# Reading an Antibody Interface on Signal Peptidase I, One Mutation at a Time

Target, bacterial signal peptidase I (possibly one domain of it): MLFFYLVIYLFIGFCRYKVFKKAGREDAWAGFVPVYNAIVLSQIIKKPSWFFILFYVPFVFYYAYFVTGDKLGKGFGKGENSTVWGVIGLLTGLFVNMIAHAFGSDQFDSSAVPDETA

Starting binder, an antibody Fv with a heavy chain (HC) and a light chain (LC): VH: EVQLQQSGPELEKPGASVKISCKASGYTFTVYHMNWVKQSNGKSLEWIGNIFPATGRTSYNQKFKGRATLTVDKSSSTAYMQLKSLTSEDSAVYYCARTNNQYQGMDYWGQGTTLTVSS VL: DIQMTQSPASLSASVGETVTITCRASKNVYYYLAWYQQKQGKSPQLLVYNTANLLEGVPSRFSGSGSGTQFSLKINSLQPEDFGSYYCQHNYNNLYTFGGGTKLEIK

Structure prediction before any mutation:
Amino acid sequence: MLFFYLVIYLFIGFCRYKVFKKAGREDAWAGFVPVYNAIVLSQIIKKPSWFFILFYVPFVFYYAYFVTGDKLGKGFGKGENSTVWGVIGLLTGLFVNMIAHAFGSDQFDSSAVPDETA
Amino acid sequence: EVQLQQSGPELEKPGASVKISCKASGYTFTVYHMNWVKQSNGKSLEWIGNIFPATGRTSYNQKFKGRATLTVDKSSSTAYMQLKSLTSEDSAVYYCARTNNQYQGMDYWGQGTTLTVSS
Amino acid sequence: DIQMTQSPASLSASVGETVTITCRASKNVYYYLAWYQQKQGKSPQLLVYNTANLLEGVPSRFSGSGSGTQFSLKINSLQPEDFGSYYCQHNYNNLYTFGGGTKLEIK
Repeated sequence: MLFFYLVIYLFIGFCRYKVFKKAGREDAWAGFVPVYNAIVLSQIIKKPSWFFILFYVPFVFYYAYFVTGDKLGKGFGKGENSTVWGVIGLLTGLFVNMIAHAFGSDQFDSSAVPDETA
Repeated sequence: EVQLQQSGPELEKPGASVKISCKASGYTFTVYHMNWVKQSNGKSLEWIGNIFPATGRTSYNQKFKGRATLTVDKSSSTAYMQLKSLTSEDSAVYYCARTNNQYQGMDYWGQGTTLTVSS
Repeated sequence: DIQMTQSPASLSASVGETVTITCRASKNVYYYLAWYQQKQGKSPQLLVYNTANLLEGVPSRFSGSGSGTQFSLKINSLQPEDFGSYYCQHNYNNLYTFGGGTKLEIK
């Protein structure tokens, strides 16, 4: 049981690593580091660094997963379909999103992620 | 180490075209936007535009749209800026500069290419 | 379009003085403001990003502040190597506009 969880964690960590590399992060190894991977992800989607806290707040984490899925979708060129990726993020906790973006052929363009206005 | 090496000085006549190159090394060329910036009289800086090498997507300053063309050659990690219909006002130093995605600023610059347009 | 007005255009100061350069945007650019230093004969170099964050290797005597439409760069205890030109630049909405520049000269 513990071995199975470790394998799954390492796999999704590798997917996060690939996504962070595509986003031009020099600290892409953060994909394997608990909590820190959420901080890096918040930066990639152009949210304040404290945004990562929302992933750990009951009910609010649904919002955080949706927003992250949507903004990652925009960065990976999904355009108007990014809302679908927001729903996928909400439903899967970004699990499907990370796999799809890690192994997909799309490139990450940070200029396609909207700037934060607040 | 990140380096942006630009092509040498250019001397052209009014009405001609020029193409300036910027060879990148020391980083993954395709994941960072490449900008082009004009500096007139050693003072004012003007953003010309940028290109995302992975897709070839370009954005231009309205002032240069139609006259400037940005391209890349991914196999040689080289960005190009072509400027058409030159006038004496195009005499300036031209820089390539990489946008850092984390900083949203131009963290590495080329050495500059001097363009002189004279009749 | 967002215009950047930088002041003063030139400034004379002695080593050890503290100087402040200001930059005004015609529209709200939030915190998307960078500062560059250009020494004579050299390419510009990024000093500050996102209003107040110093790039690695930039001395702590530099500090940026501001928000929205008004921004400043402060240099404490000027050193001989700090003389040159300084530019602000917004990058809001993937548009890039530079200020007119400030030439900092030794008195």

Residues are numbered sequentially along each chain as shown. Everything here, structures and outcomes alike, was computed by a structure prediction model; nobody has measured binding.

The site on the target combines helix residues (K22, A23, Q43, S110, S111) with loop residues, chiefly G24 to E26, K46 to P48, Q107 to D109 and P114 to A118. It carries both charges: acids at E26, D109, D115 and E116, bases at K22, R25, K46 and K47.

In the starting model, HC covers G24, R25 and the stretch from Q107 to S111. HC H33 hydrogen-bonds to target D109 and S111, and HC R57 forms a salt bridge with D109. LC leans on the 115 to 117 loop through Y30, Y32, Y92 and N93, while LC N94 touches S111. Each trial below changes the running best, which at first is this starting design.

## Trial 1

Relative to the running best, would HC H33F be expected to raise or lower binding to the target?

Lower it, most likely, and by a large margin. The running best stays as it is. H33 sits in CDR-H1, where its side chain hydrogen-bonds to target D109 and S111. With F33 the model no longer settles on a trustworthy arrangement of the two proteins, so there are no new contacts to interpret. A likely reason is that phenylalanine is aromatic but cannot hydrogen-bond through its side chain, leaving two polar target residues without their partner.

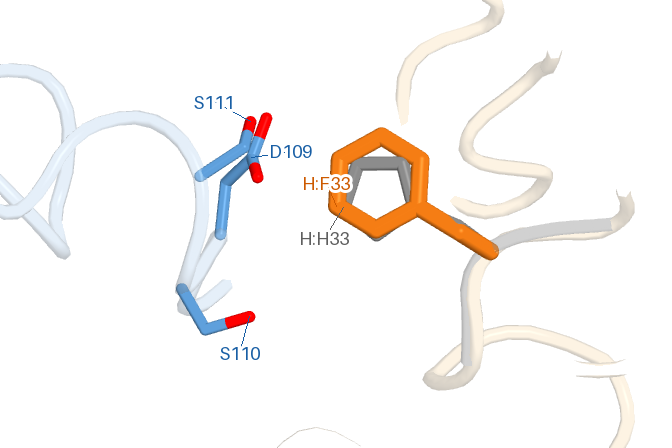
HC H33F laid onto the earlier design's pose, with the old side chain in gray, the new one in orange and target residues D109, S110 and S111 in blue. Dashes in these pictures mark polar contacts in a single prediction; the description keeps to bonds found in a majority of the models.

## Trial 2

Does HC Q104F strengthen or weaken the complex with the target?

It strengthens it, by a large predicted margin, and the mutant becomes the running best. Q104, in CDR-H3, only grazes target K46 and D115. F104 instead lies firmly against K46 and S110. Nearby, the HC N101 side chain moves its hydrogen bond from the backbone of A23 to that of G24, which it now also touches, and HC Q102 gains contact with Q43. The larger aromatic side chain probably helps by filling space that glutamine used poorly.

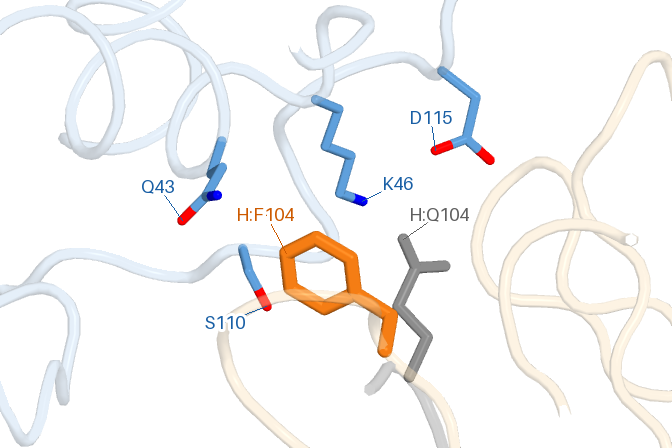
HC Q104F, shown with target residues Q43, K46, S110 and D115.

## Trial 3

Would HC V31D be a step backward for this binder?

Yes, predicted binding worsens greatly, and the running best is kept. V31 is a CDR-H1 residue whose small, nonpolar side chain rests against target G24. With D31 the model finds no dependable pose, so what the aspartate would touch is unknown. One plausible reading is that a charged side chain is a poor substitute for a nonpolar one in this contact.

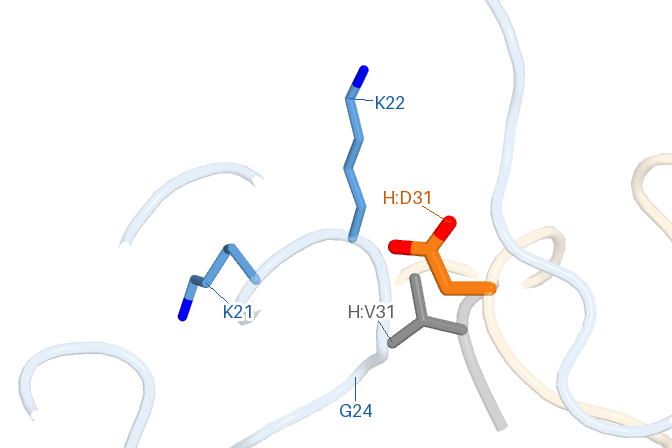
HC V31D, shown with target residues K21, K22 and G24.

## Trial 4

Relative to the running best, would HC Q102Y be expected to raise or lower binding to the target?

Lower it, most likely, and by a lot; the running best does not change. Q102, in CDR-H3, contacts target R25 and Q43. Y102 keeps R25, adds E26 and D27, and hydrogen-bonds to the backbone of both acids. It gives up Q43. By contact alone this looks like a gain, so the contacts don't explain the drop. The trial is a useful warning that a longer list of contacts need not mean a better predicted complex.

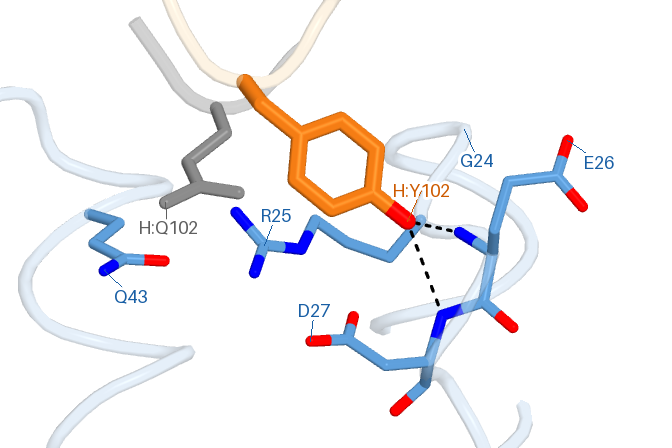
HC Q102Y, shown with target residues G24, R25, E26, D27 and Q43.

## Trial 5

Does LC Y30H + Y92M strengthen or weaken the complex with the target?

It does neither: the prediction is about level, and the running best stays. Y30, in CDR-L1, touches target T117 and A118 and hydrogen-bonds to the backbone of T117. H30 holds those contacts, adds E116, and hydrogen-bonds to the backbone of T117 and A118. Y92, in CDR-L3, rests on D115, whereas M92 makes only loose contact with D115, E116 and A118. HC H33 also picks up S111. A gain at position 30 may offset a loss at 92, but the pair was not separated.

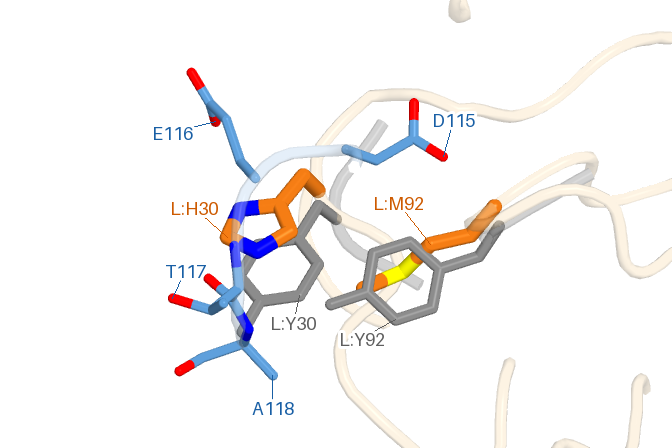
LC Y30H + Y92M, shown with target residues D115, E116, T117 and A118.

## Trial 6

Would LC V29I be a step backward for this binder?

No, more like standing still: predicted binding is about the same, and the running best is retained. V29 belongs to CDR-L1 but has no lasting contact with the target, and neither does I29. Exchanging one nonpolar side chain for a slightly larger one, away from the target, probably gives the interface little to respond to.

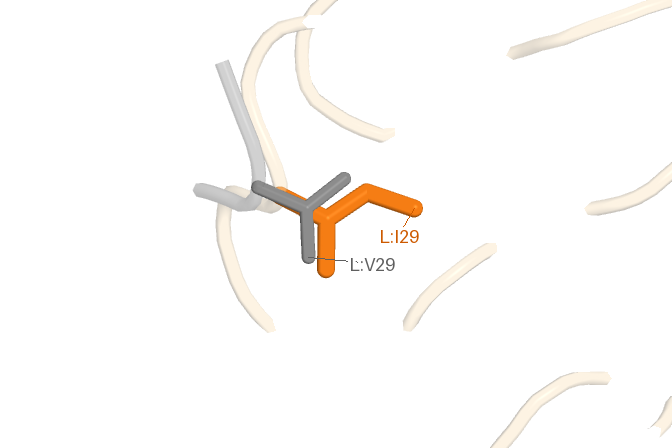
LC V29I, with no target residue close enough to be drawn.

## Trial 7

Relative to the running best, would LC N28H + Y30T be expected to raise or lower binding to the target?

Raise it, most likely, by a plain margin, and the double mutant is the new running best. Both positions are in CDR-L1. N28 has no steady target contact, and H28 comes only loosely near A118. Y30 loses its hydrogen bond to the T117 backbone and its packing on T117; the smaller T30 keeps A118. Meanwhile LC Y32 gains contact with K46. These modest changes don't clearly account for the improvement, and nothing here shows which mutation deserves the credit.

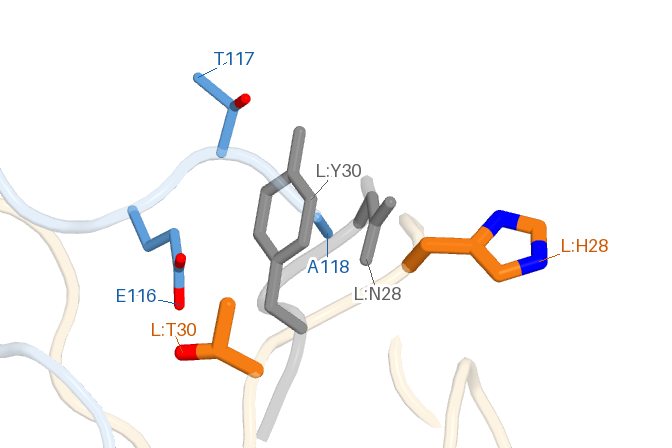
LC N28H + Y30T, shown with target residues E116, T117 and A118.

## Trial 8

Does LC N91R strengthen or weaken the complex with the target?

It strengthens it, plainly though not dramatically, according to the model. This mutant is carried forward as the running best. N91, in CDR-L3, barely reaches target D115. R91 forms a salt bridge with D115, although its positive charge also lies close to that of K46. Around it, LC T30 regains T117, and the LC Y32 side chain hydrogen-bonds to the backbone of K46 and E116 while losing its packing on K46. The attraction between arginine and aspartate probably outweighs the repulsion from lysine.

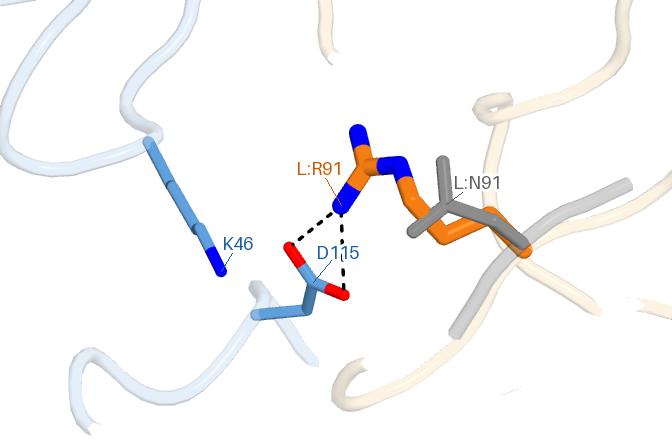
LC N91R, shown with target residues K46 and D115.

## Trial 9

Would HC H33T + LC Y32F be a step backward for this binder?

Yes, predicted binding worsens, by a plain margin, so the running best stands. On HC, H33 hydrogen-bonds to D109 and packs against S111, while the smaller T33 only brushes D109. On LC, Y32 hydrogen-bonds to the backbone of K46 and E116 and touches D115 and E116; F32 keeps only D115. HC R57 gains a hydrogen bond to S111, which evidently doesn't compensate. Lost hydrogen bonding is the likely theme, since phenylalanine lacks tyrosine's hydroxyl, but the two mutations' shares are unknown.

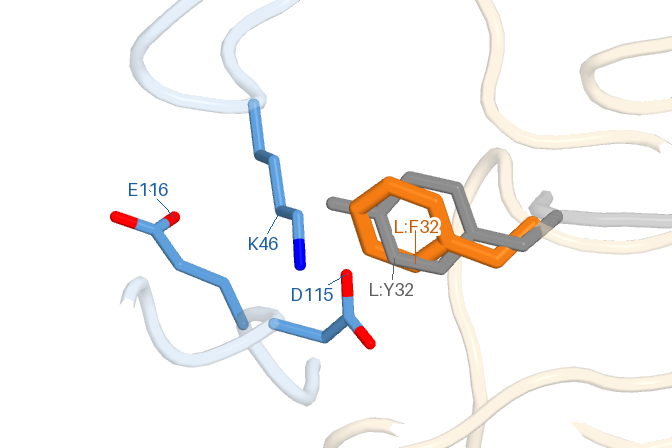
LC Y32F from the pair HC H33T + LC Y32F, shown with target residues K46, D115 and E116.

## Trial 10

Relative to the running best, would HC V31P + F104N be expected to raise or lower binding to the target?

Lower it, most likely, and severely; the running best is unchanged. P31 still touches G24, as V31 did. N104 has no steady target contact, whereas F104 packs on K46 and S110. HC Y32 loses its hydrogen bond to E26, and HC N101 loses G24 altogether. New contacts appear too, including a salt bridge from HC R98 to E26. The empty place at 104 is the more visible loss, but this pair alone cannot assign the blame.

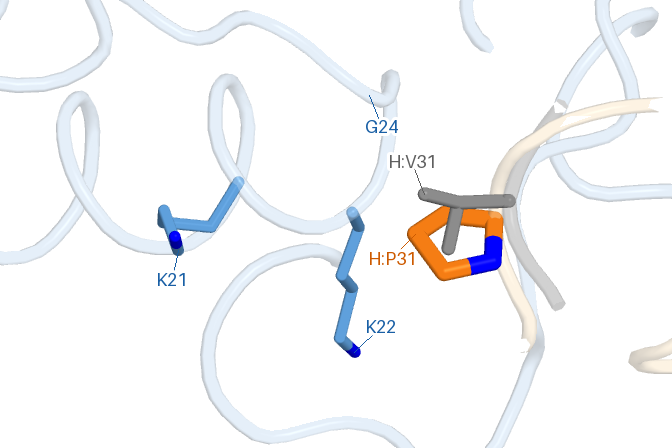
HC V31P from the pair HC V31P + F104N, shown with target residues K21, K22 and G24.

## Trial 11

Does LC N94D strengthen or weaken the complex with the target?

It does neither, as far as the model can tell, and the running best remains. N94, in CDR-L3, packs on target S111, and D94 does the same. The two side chains are similar in size, and S111 is uncharged, which may be why the added negative charge makes little difference here.

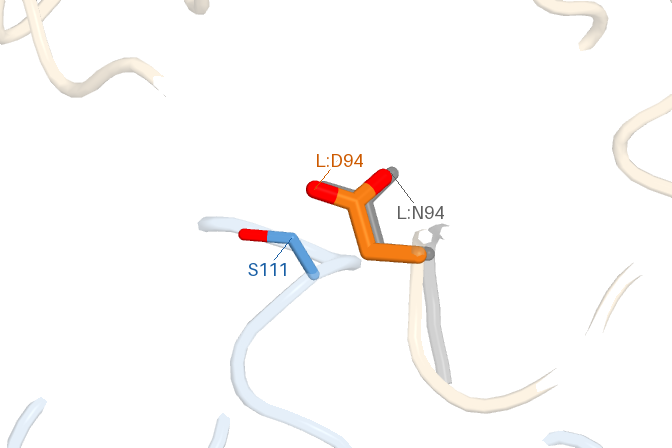
LC N94D, shown with target residue S111.

## Trial 12

Would HC F104N be a step backward for this binder?

Yes, predicted binding worsens greatly, and the running best holds. Here the mutation stands alone, and N104 again has no steady target contact in place of F104's packing on K46 and S110. HC V31 and N101 lose their contacts with G24, and HC Y32 loses E26. HC R98 and N100 pick up E26, without rescuing the prediction. A small polar side chain probably cannot fill the aromatic ring's place. This loss is enough by itself for a large drop, so the effect of V31P in Trial 10 stays unresolved.

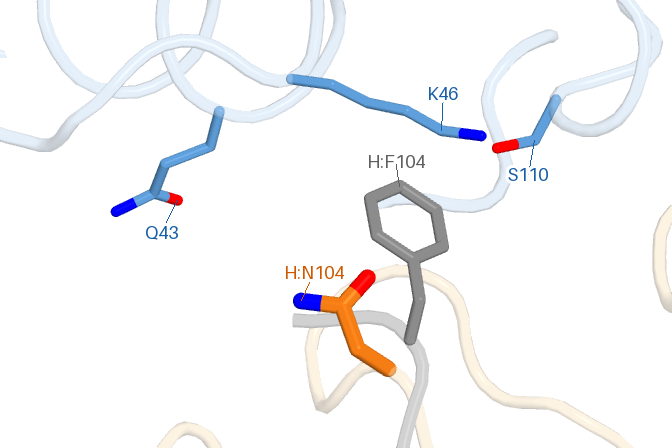
HC F104N, shown with target residues Q43, K46 and S110.

## Trial 13

Relative to the running best, would LC T30D be expected to raise or lower binding to the target?

Lower it, most likely, by a large margin; the running best is not replaced. T30 rests on target T117 and A118, while D30 has no steady contact. The disturbance spreads to HC, where V31 and N101 lose G24 and Y32 loses E26. Some contacts are gained, among them a hydrogen bond from HC H33 to S111. A negative charge beside the target's acidic D115 and E116 is probably unwelcome.

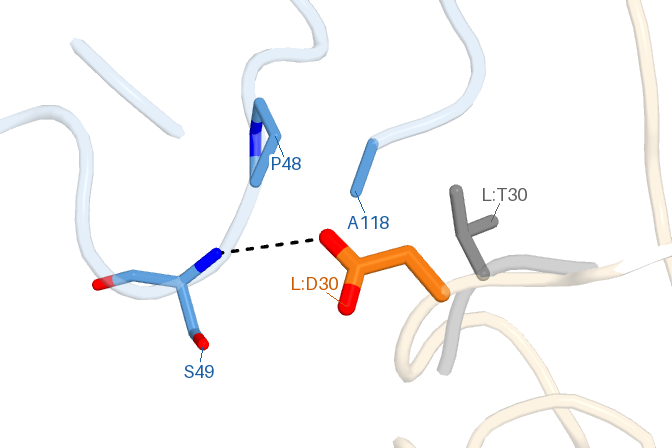
LC T30D, with the old binder laid onto the new pose, shown with target residues P48, S49 and A118.

## Trial 14

Does LC Y92F strengthen or weaken the complex with the target?

It does neither; the predicted result is about the same, and the running best stays. Y92 packs on target D115 and T117, and F92 keeps both contacts. The mutation removes only a hydroxyl, which makes no listed hydrogen bond to the target, so the aromatic ring probably does most of the work at this position.

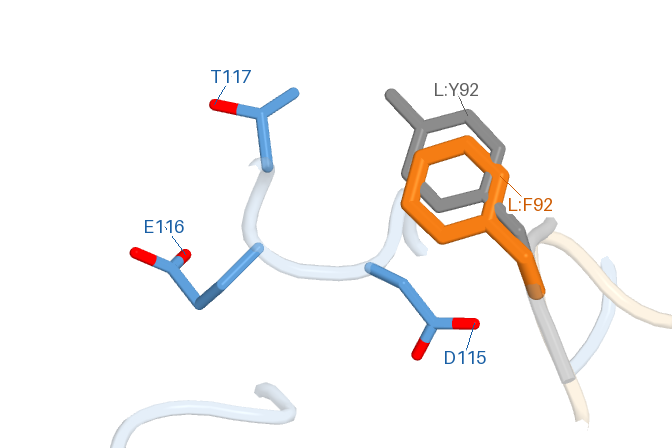
LC Y92F, shown with target residues D115, E116 and T117.

## Trial 15

Would LC T30M be a step backward for this binder?

No, more like standing still, with predicted binding about level and the running best kept. M30 retains T30's contacts with T117 and A118 and adds E116. At the same time, LC Y32 loses its hydrogen bond to the K46 backbone. The extra packing and the lost hydrogen bond may roughly cancel.

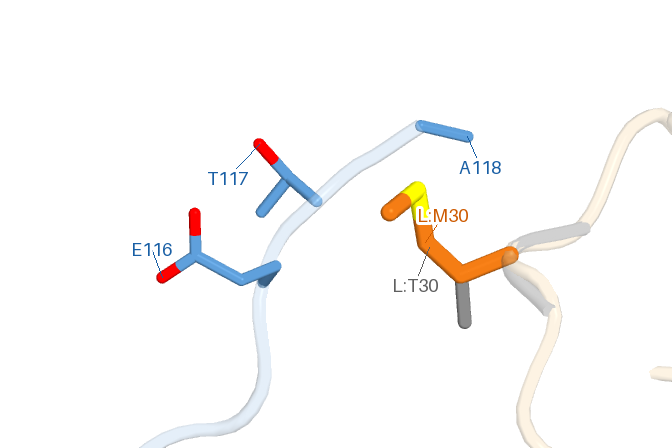
LC T30M, shown with target residues E116, T117 and A118.

## The overall best design

The best design is the one from Trial 8, carrying HC Q104F and LC N28H + Y30T + N91R. It is predicted to be far better than the starting binder, with a confidently modelled interface.

Final binder: VH: EVQLQQSGPELEKPGASVKISCKASGYTFTVYHMNWVKQSNGKSLEWIGNIFPATGRTSYNQKFKGRATLTVDKSSSTAYMQLKSLTSEDSAVYYCARTNNQYFGMDYWGQGTTLTVSS VL: DIQMTQSPASLSASVGETVTITCRASKHVTYYLAWYQQKQGKSPQLLVYNTANLLEGVPSRFSGSGSGTQFSLKINSLQPEDFGSYYCQHRYNNLYTFGGGTKLEIK

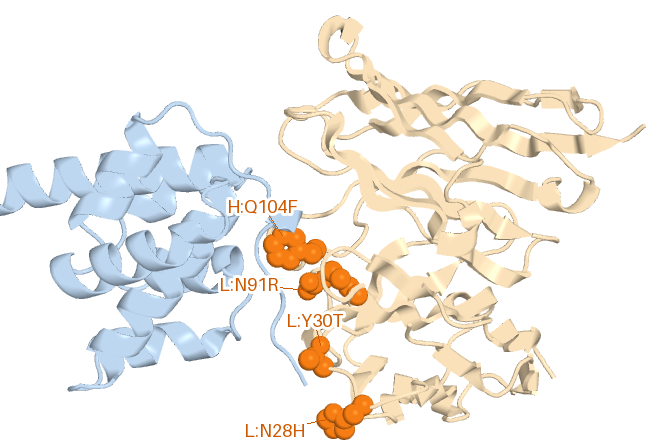
The whole final complex, target in pale blue and binder in pale orange, with the side chains that differ from the start as orange spheres.

## What this target wants from a binder

The predictions favor an aromatic side chain at HC 104, against K46 and S110: phenylalanine beats both glutamine and asparagine there. HC 33 favors histidine, which can hydrogen-bond to D109; phenylalanine fares far worse, and threonine appears only in a losing pair. HC 31 suits a small nonpolar residue near G24, with aspartate to be avoided and proline unresolved. At HC 102, glutamine is preferred to tyrosine, for reasons the contacts don't reveal.

On LC, a positive charge at 91 is favored opposite D115. Position 92 accepts tyrosine or phenylalanine equally, and tyrosine at 32 looks worth keeping for its hydrogen bonds, though its replacement was tested only in a pair. Position 30 tolerates threonine or methionine but not aspartate. Positions 29 and 94 were indifferent to the changes tried.

HC R57, in a salt bridge with D109, and HC F52, packed on F108 and D109, also belong to the modelled interface but were never varied. Overall, the predictions favor filling the space by K46 with an aromatic ring, meeting the target's acids with positive or hydrogen-bonding side chains, and keeping new negative charge away from HC 31 and LC 30.